Trial notes on a three-helix minibinder for a UPF0033 domain-containing protein

The chemical problem at this site is a mixed surface. The target, a UPF0033 domain-containing protein from Cyanophyceae, presents one helix and the short loop leading into it. Greasy side chains (leucine, valine, phenylalanine, proline) lie among arginine, lysine and glutamate. A binder has to cover the greasy part with side chains that are content to leave water, and still give the charged groups around it acceptable partners. The structures described here are computed models, and the outcomes are predictions too, with no laboratory measurement of affinity behind them.

Target sequence: MCIQAIKSIDLRGVPCPLSFVRAKLHLEKLETGQLLEVLLDGGEPIEQVPNSLISDGHQVKGIEKRDRFFALTVQKA

Starting binder sequence: SNERRRKIRMYRKNARMLRAYVEKLKAEASDKARPIIERFEKVHNELVKNMENMSKEEAYKYLEKLVDLLLEIREKMQ

Predicted complex (target, then binder):
């Protein structure tokens, strides 16, 4: 049984609100319960995108700080 | 249906957010960005005019195109 790789989208360099609109669109392509990894810059994106997705009903499973960016893991509602 | 109405509200909300963003960019727009802004307006108008009759896949394509156009506008302003 293979564990399917988590889809990842790179939104580094994308400002708000474009970043969370793009994240929302990708989440809408997923089935409920599926995970999406979202790469985000520090500052406004990592401060705003998780809250915006939670407001839409999705679940933030984790935020991992990488060298110069963040990796957000979101579960589709 | 309730699901269909929820999807249309989502499309409309996202389209309005992107429209507000382009209005802010217009205040600082260069001549190089103006043709791209005009393309944004056309795509946005088509989405808003037709969104109640669009499939989910069609609406997503329009919204993604709007995001791409906004990124192009920003690139021309830098």
């Amino acid at each position: 049984m293979c564990i399917q790789a988590i889809k990842s989208i790179d939104l580094r360099g994308v400002p708000c609100p474009l970043s969370f609109v793009r994240a929302k669109l990708h989440l809408e392509k997923l089935e409920t319960g599926q995970l999406l990894e979202v790469l985000l810059d520090g500052g406004e994106p990592i401060e705003q995108v998780p809250n915006s997705l939670i407001s839409d009903g999705h679940q933030v499973k984790g935020i991992e700080k990488r060298d110069r960016f963040f990796a957000l893991t979101v579960q589709k509602a | 249906s309730n699901e269909r109405r929820r999807k249309i509200r989502m499309y409309r909300k996202n389209a309005r957010m992107l429209r507000a963003y382009v209005e802010k960019l217009k205040a600082e727009a260069s001549d190089k960005a103006r043709p791209i802004i005009e393309r944004f307006e056309k795509v946005h108008n088509e989405l808003v005019k037709n969104m109640e009759n669009m499939s989910k896949e069609e609406a997503y394509k329009y919204l993604e195109k709007l995001v791409d156009l906004l990124l192009e506008i920003r690139e021309k302003m830098q």

On the target, the loop part of the site runs from Gly13 to Cys16 and the helical part from Pro17 to Lys29. The starting binder, 78 residues long, meets it with its helices 1 and 3. From helix 1, the binder's Met10 lay against target Glu28, Asn14 and Leu18 against target Val21, Met17 against target Pro17 and Phe20, and Tyr21 against target Pro17 and Leu18. The binder's Lys13 sat near target Lys24, a pairing of like charges. From helix 3, the binder's Tyr60 touched target Leu25 and Glu28, with a hydrogen bond to the glutamate. Leu63 covered target Leu25, Val67 met target Val21 and Arg22, Leu70 and Leu71 met target Leu18, and Arg74 met target Pro15. Two salt bridges completed the interface: the binder's Glu64 with target Lys29, and its Asp68 with target Arg22.

Trial 1 made the edit D68E on helix 3 of the starting design. The old Asp68 held a salt bridge with target Arg22. Predicted binding was about unchanged, and the starting design remained the best design so far. In the model Glu68 made only marginal contact with Arg22, while the binder's Glu64 left target Lys29 and formed a salt bridge with Arg22 instead. Val67 also lost its contact with that arginine. A likely reason for the even result is that Arg22 still had an acidic partner.

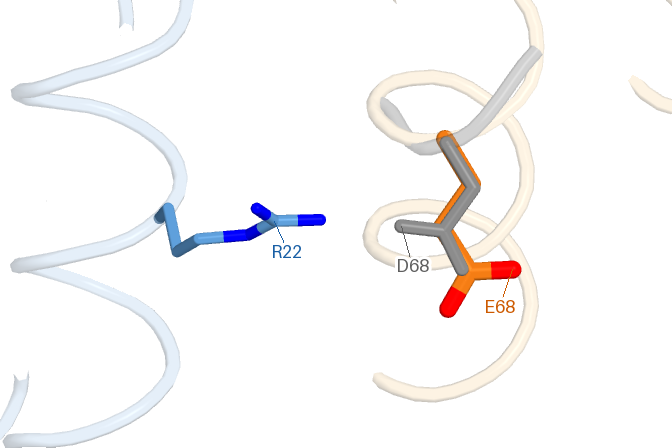
Close-up of D68E, with the old side chain in gray, the new one in orange and target Arg22 in blue. Only one of the repeated predictions is pictured each time, with dashes for its possible hydrogen bonds; some don't hold up in repeat predictions, and the text doesn't count them.

Trial 2 made the edit Y21V on helix 1. Tyr21 had lain against target Pro17 and Leu18, near the start of the target helix. The edited binder is predicted to bind worse, so it was set aside. Val21 still touched Pro17 but no longer reached the target's Leu18. Valine is much smaller than tyrosine, and the lost greasy coverage probably accounts for the drop.

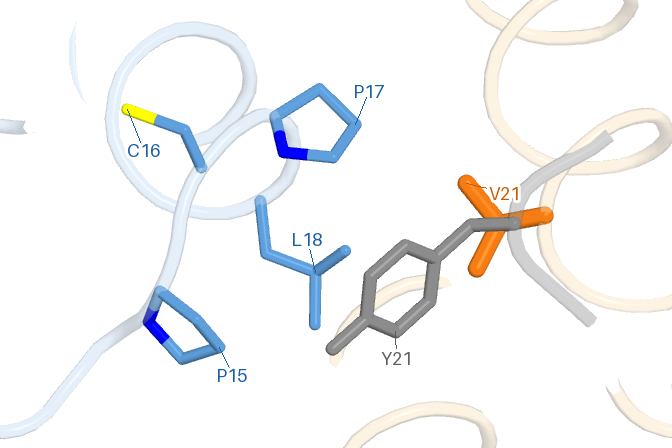
Close-up of Y21V with target residues Pro15, Cys16, Pro17 and Leu18.

Trial 3 made the edit M10D, near the start of helix 1, where Met10 rested on target Glu28. The edit is predicted to be roughly neutral, and the best design so far stayed in place. Asp10 formed a salt bridge with target Lys24 but also came close to target Asp56, which carries the same charge. The binder's Asn14 lost its contact with target Val21, and Lys13 was no longer crowded against Lys24. The new attraction may have been offset by the repulsion and the lost contact.

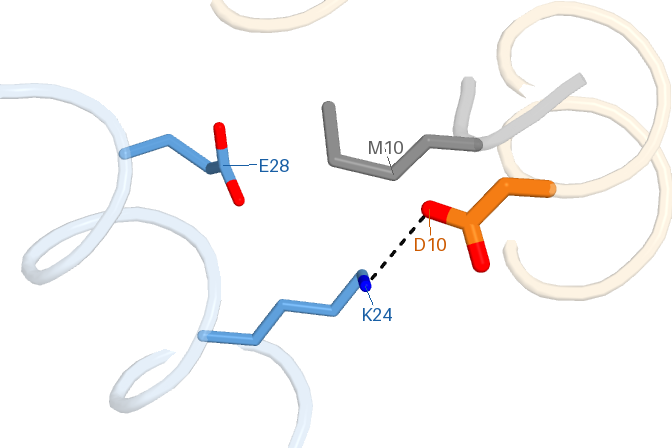
Close-up of M10D with target residues Lys24 and Glu28.

Trial 4 made the edit L70F on helix 3. Leu70 had been in contact with the target's Leu18. Predicted binding was greatly reduced, and the edit was dropped. The edited binder could not be placed on the target with any confidence, so there are no new contacts to interpret. Phenylalanine is as greasy as leucine but bulkier, which suggests that there is little spare room here.

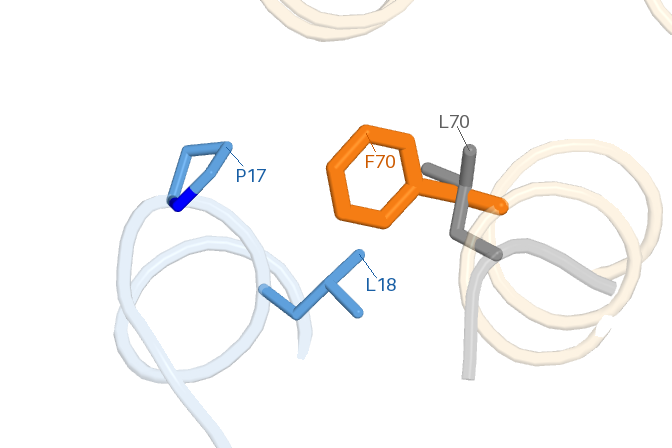
Close-up of L70F with target residues Pro17 and Leu18.

Trial 5 made the edit L18K on helix 1. The binder's Leu18 had packed against target Val21, in the greasy middle of the interface. This edit is predicted to be strongly deleterious, and the starting design was kept. Again the model offered no reliable placement. The likely trouble is a positive charge put where a greasy side chain had been, on a surface that already carries several lysines and arginines.

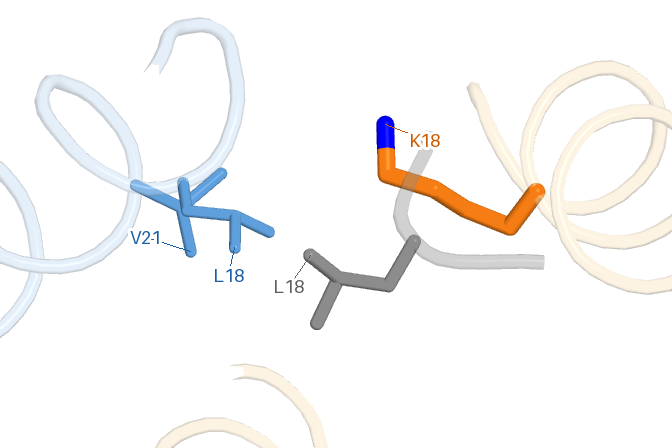
Close-up of L18K, the variant laid onto the earlier design's pose, with target residues Leu18 and Val21.

Trial 6 returned to position 10 with the edit M10H, again replacing a methionine that lay against target Glu28. The histidine version is predicted to bind worse, and it was not carried forward. His10 still touched Glu28, so the contacts do not explain the loss. Nor can the missing methionine be the whole story, since aspartate at the same position came out about even.

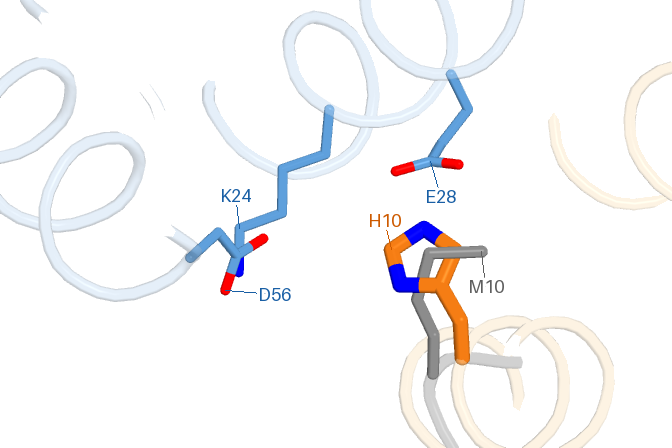
Close-up of M10H with target residues Lys24, Glu28 and Asp56.

Trial 7 made the edit V67T on helix 3. Val67 had packed on target Val21 and on the side of Arg22. Predicted binding was reduced, leaving the best design so far as it was. Thr67 kept both contacts and even added a hydrogen bond to Arg22. Threonine is close to valine in size but more polar, so the probable cost is a hydroxyl group set against a greasy neighbor, which the extra hydrogen bond did not repay.

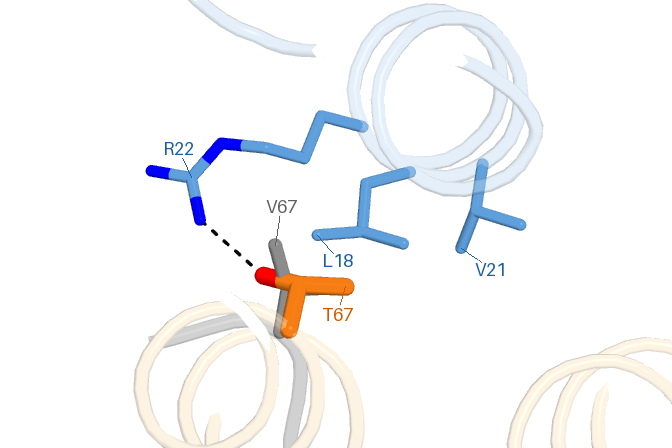
Close-up of V67T with target residues Leu18, Val21 and Arg22.

Trial 8 made the edit N14F on helix 1, where Asn14 had touched only target Val21. This edit is predicted to be beneficial, and the binder carrying it became the best design so far. Phe14 reached Val21, Lys24 and Leu25 of the target. Nearby, the binder's Glu64 now lay against Leu25, and its Leu71 met target Val14. A large greasy ring in place of a small polar amide probably suits this stretch of the target helix, covering its valine and leucine as well as the carbon chain of the lysine.

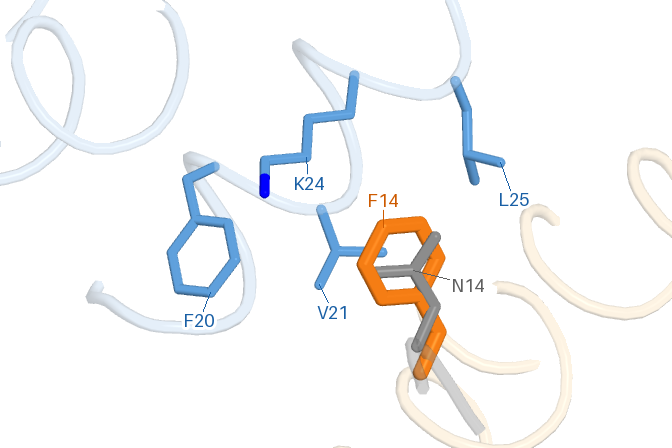
Close-up of N14F with target residues Phe20, Val21, Lys24 and Leu25.

Trial 9, now starting from the binder with Phe14, made the edit R19L on helix 1. Arg19 had no steady contact with the target. The edited binder is nevertheless predicted to bind worse, and Arg19 was retained. Leu19 made no steady contact either, so the interface gives no explanation for the loss.

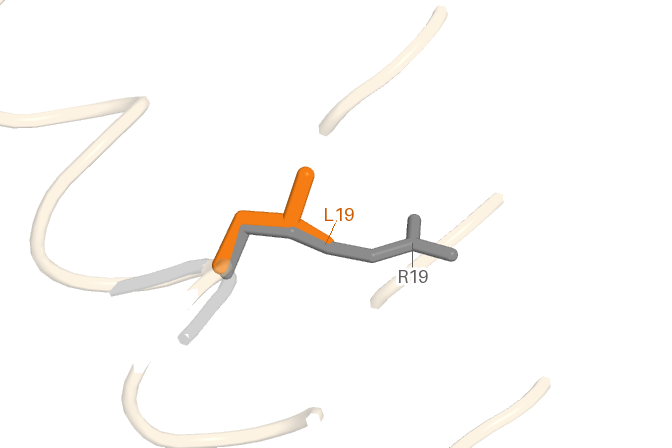
Close-up of R19L, where no target residue is close enough to be drawn.

Trial 10 made the edit K13R on helix 1. In the starting design Lys13 had been near target Lys24, but with Phe14 in place it had no steady contact with the target. Predicted binding was about the same, and the lysine stayed. Arg13 touched nothing steadily either. The edit keeps the positive charge and changes no contact, which fits the flat result.

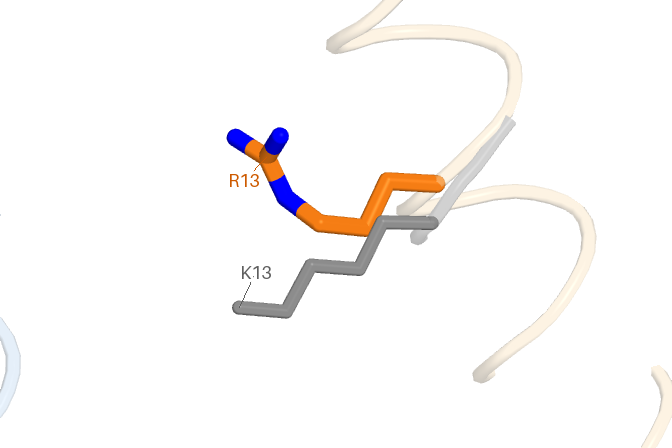
Close-up of K13R, where no target residue is close enough to be drawn.

Trial 11 made the edit E64Y on helix 3. In the best design so far, Glu64 lay against target Leu25. The tyrosine version is predicted to bind worse, and it was not kept. This happened although Tyr64 touched more of the target: Arg22, Leu25, His26 and Lys29, with hydrogen bonds to both the backbone and the side chain of His26. One plausible reason is the loss of a negative charge beside the target's arginine and lysine, which the added contacts did not make good.

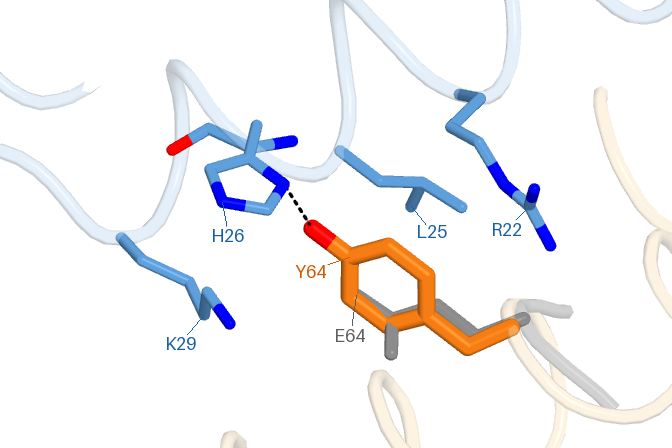
Close-up of E64Y with target residues Arg22, Leu25, His26 and Lys29.

Trial 12 made the edit L63N, one turn of helix 3 before position 67. Leu63 had packed on target Leu25. Predicted binding was reduced, and the leucine was kept. Asn63 still touched Leu25. Around it, the binder's Lys7 met target Glu28 and its Tyr11 met Leu25, while Tyr60 lost its contact with Glu28. Asparagine is polar and a poor match for a leucine, which probably outweighed the new contacts nearby.

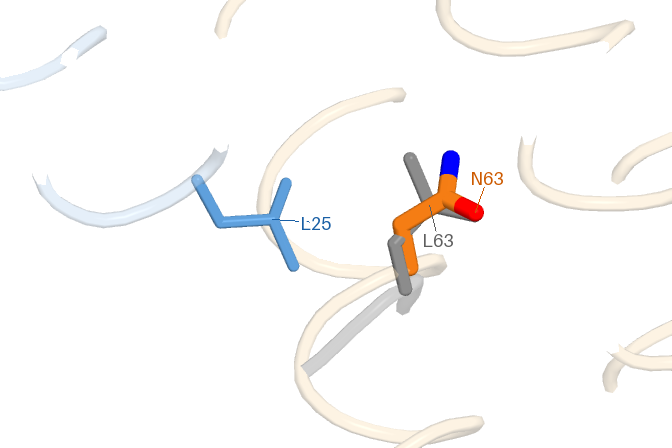
Close-up of L63N with target residue Leu25.

Trial 13 came back to position 21 with the edit Y21F. Tyr21 was still lying against target Pro17 and Leu18. The outcome was predicted to be about even, so the tyrosine remained. Phe21 touched the same two residues. Together with the weaker valine version, this suggests that the aromatic ring does the work at this position and that the hydroxyl group adds little.

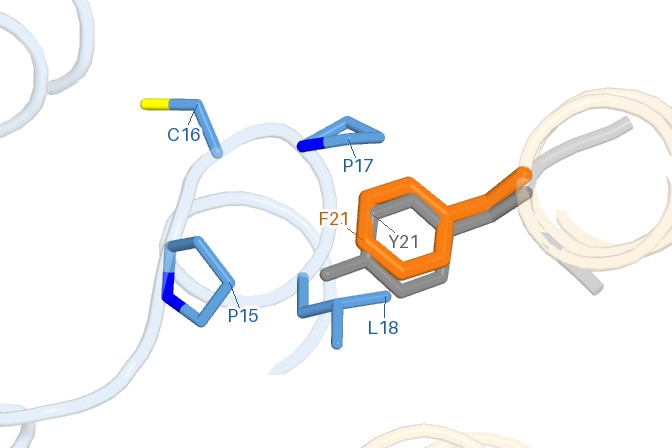
Close-up of Y21F with target residues Pro15, Cys16, Pro17 and Leu18.

Trial 14 made the edit L70Y on helix 3, again replacing the leucine that met the target's Leu18. This binder is predicted to bind far worse, and the best design so far did not change. No dependable placement came out of the model, as with phenylalanine at this position. Two bulky rings have now failed here in prediction, which strengthens the inference that size is the problem.

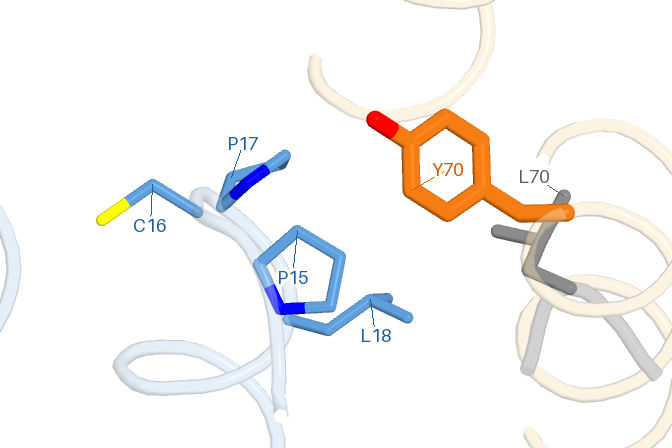
Close-up of L70Y with target residues Pro15, Cys16, Pro17 and Leu18.

Trial 15 made the edit V67I on helix 3. In the binder with Phe14, Val67 was in contact with target Arg22 only. Predicted binding was improved, and the binder with both Phe14 and Ile67 became the best design so far. Ile67 touched Val21 as well as Arg22. Isoleucine is as greasy as valine and slightly larger, so the gain probably comes from fuller cover of the target's valine. That agrees with the poorer result for polar threonine.

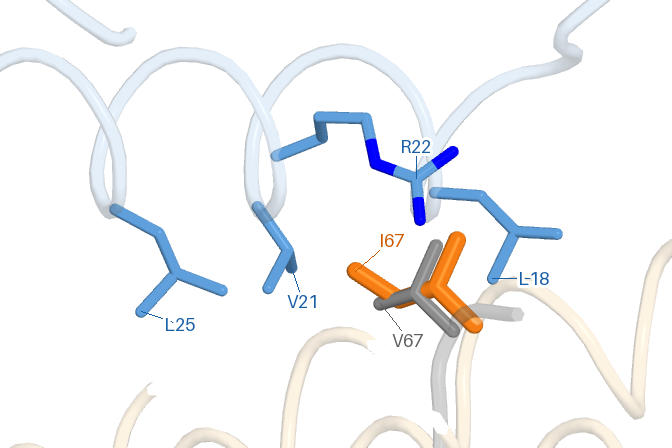
Close-up of V67I with target residues Leu18, Val21, Arg22 and Leu25.

Trial 16 repeated the edit K13R, this time on the binder with both Phe14 and Ile67. Lys13 again had no steady contact with the target. The edit is predicted to be neutral here as well, and the lysine was left in place. Arg13 found no steady partner, and exchanging one positive side chain for another seems to matter little at this position.

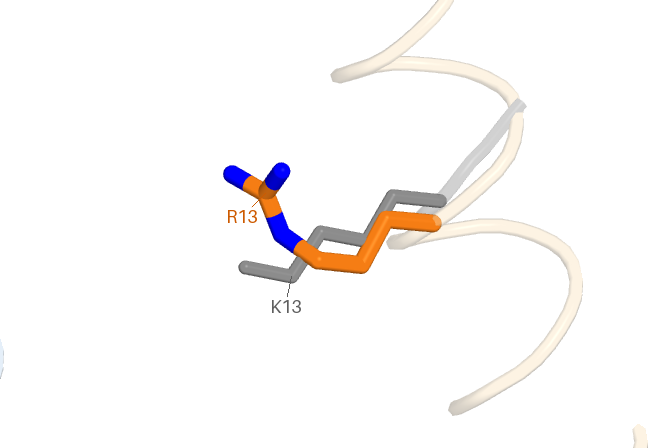
Close-up of K13R, made on the binder with Phe14 and Ile67, where no target residue is close enough to be drawn.

Trial 17 made the edit Y60D at the start of the helix 3 contact surface. Tyr60 had lain against target Leu25, Glu28 and Lys29. Predicted binding barely moved, and the tyrosine was kept. Asp60 gave up that broad contact for a salt bridge with Lys29, and the binder's Tyr11 moved onto Leu25. The new charge pairing may have made up for the lost ring.

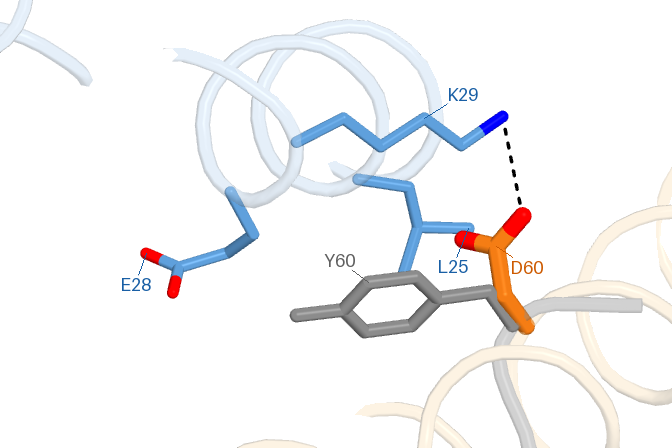
Close-up of Y60D with target residues Leu25, Glu28 and Lys29.

Trial 18 made the edit L70G, removing the side chain that met the target's Leu18. The result is predicted to be about level with the best design so far, which stood. Gly70 hardly met Leu18 at all. The binder's own Leu18 gained contact with target Val21, while the backbone of Glu64 lost its hydrogen bond to Arg22. It seems that the contact made by Leu70 can be spared, even though larger rings are poorly tolerated.

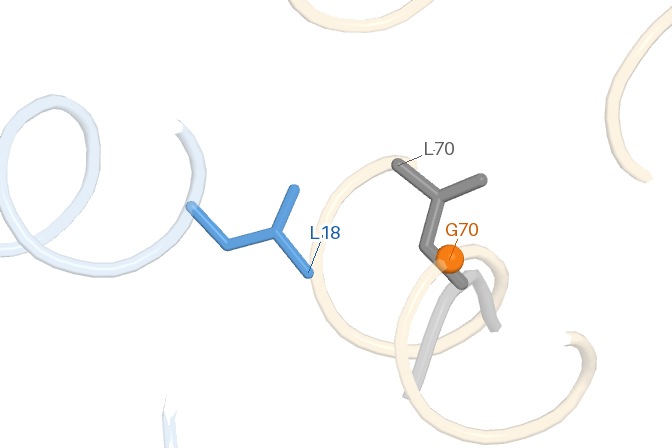
Close-up of L70G with target residue Leu18.

Trial 19 made the edit Y60T, again replacing the tyrosine that lay against target Leu25, Glu28 and Lys29. The edit is predicted to be neutral, and it was not carried forward. Thr60 made only slight contact with Leu25 and Lys29. Since neither this small side chain nor the earlier aspartate changed the prediction much, the broad contact of Tyr60 appears to contribute little.

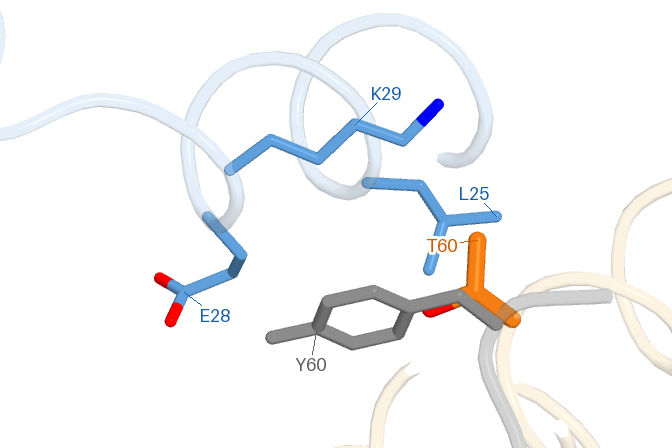
Close-up of Y60T with target residues Leu25, Glu28 and Lys29.

The overall best is therefore the starting design with N14F and V67I, and it is predicted to bind better than the start.

Final binder sequence: SNERRRKIRMYRKFARMLRAYVEKLKAEASDKARPIIERFEKVHNELVKNMENMSKEEAYKYLEKLIDLLLEIREKMQ

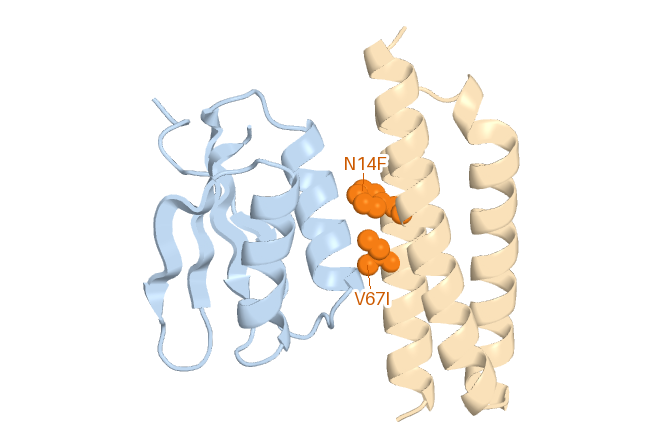
The whole final complex, with the target in pale blue, the binder in pale orange and the side chains that differ from the start, Phe14 and Ile67, as orange spheres.

What this target wants, as far as the predictions go, is a greasy strip from binder helices 1 and 3 laid along its own helix, with acidic groups near its arginine and lysine. They favor a large aromatic side chain at binder position 14, over target Val21, Lys24 and Leu25, and a branched, greasy one at position 67, where isoleucine came out ahead of valine and threonine behind it. Position 21 calls for an aromatic ring against Pro17 and Leu18, with or without the hydroxyl group. Position 63 should stay greasy over Leu25, and position 18 should not carry a lysine.

At position 64 the predictions favor glutamate over tyrosine; in the final model it forms a salt bridge with target Arg22. Asp68 pairs with the same arginine, and glutamate served about as well there. Position 70 accepts leucine or even glycine, but bulky rings are best avoided. Position 60 is forgiving, and position 13 takes either lysine or arginine. At position 10 methionine and aspartate came out level and histidine worse, for reasons that remain unclear, as does the preference for arginine over leucine at position 19. Met17, Leu71 and Arg74 also touch the target in the final model, but they were never varied, so their importance is untested. The broader lesson is that added contacts alone did not predict a gain: what seemed to count was whether the new side chain suited its neighbors in size, polarity and charge.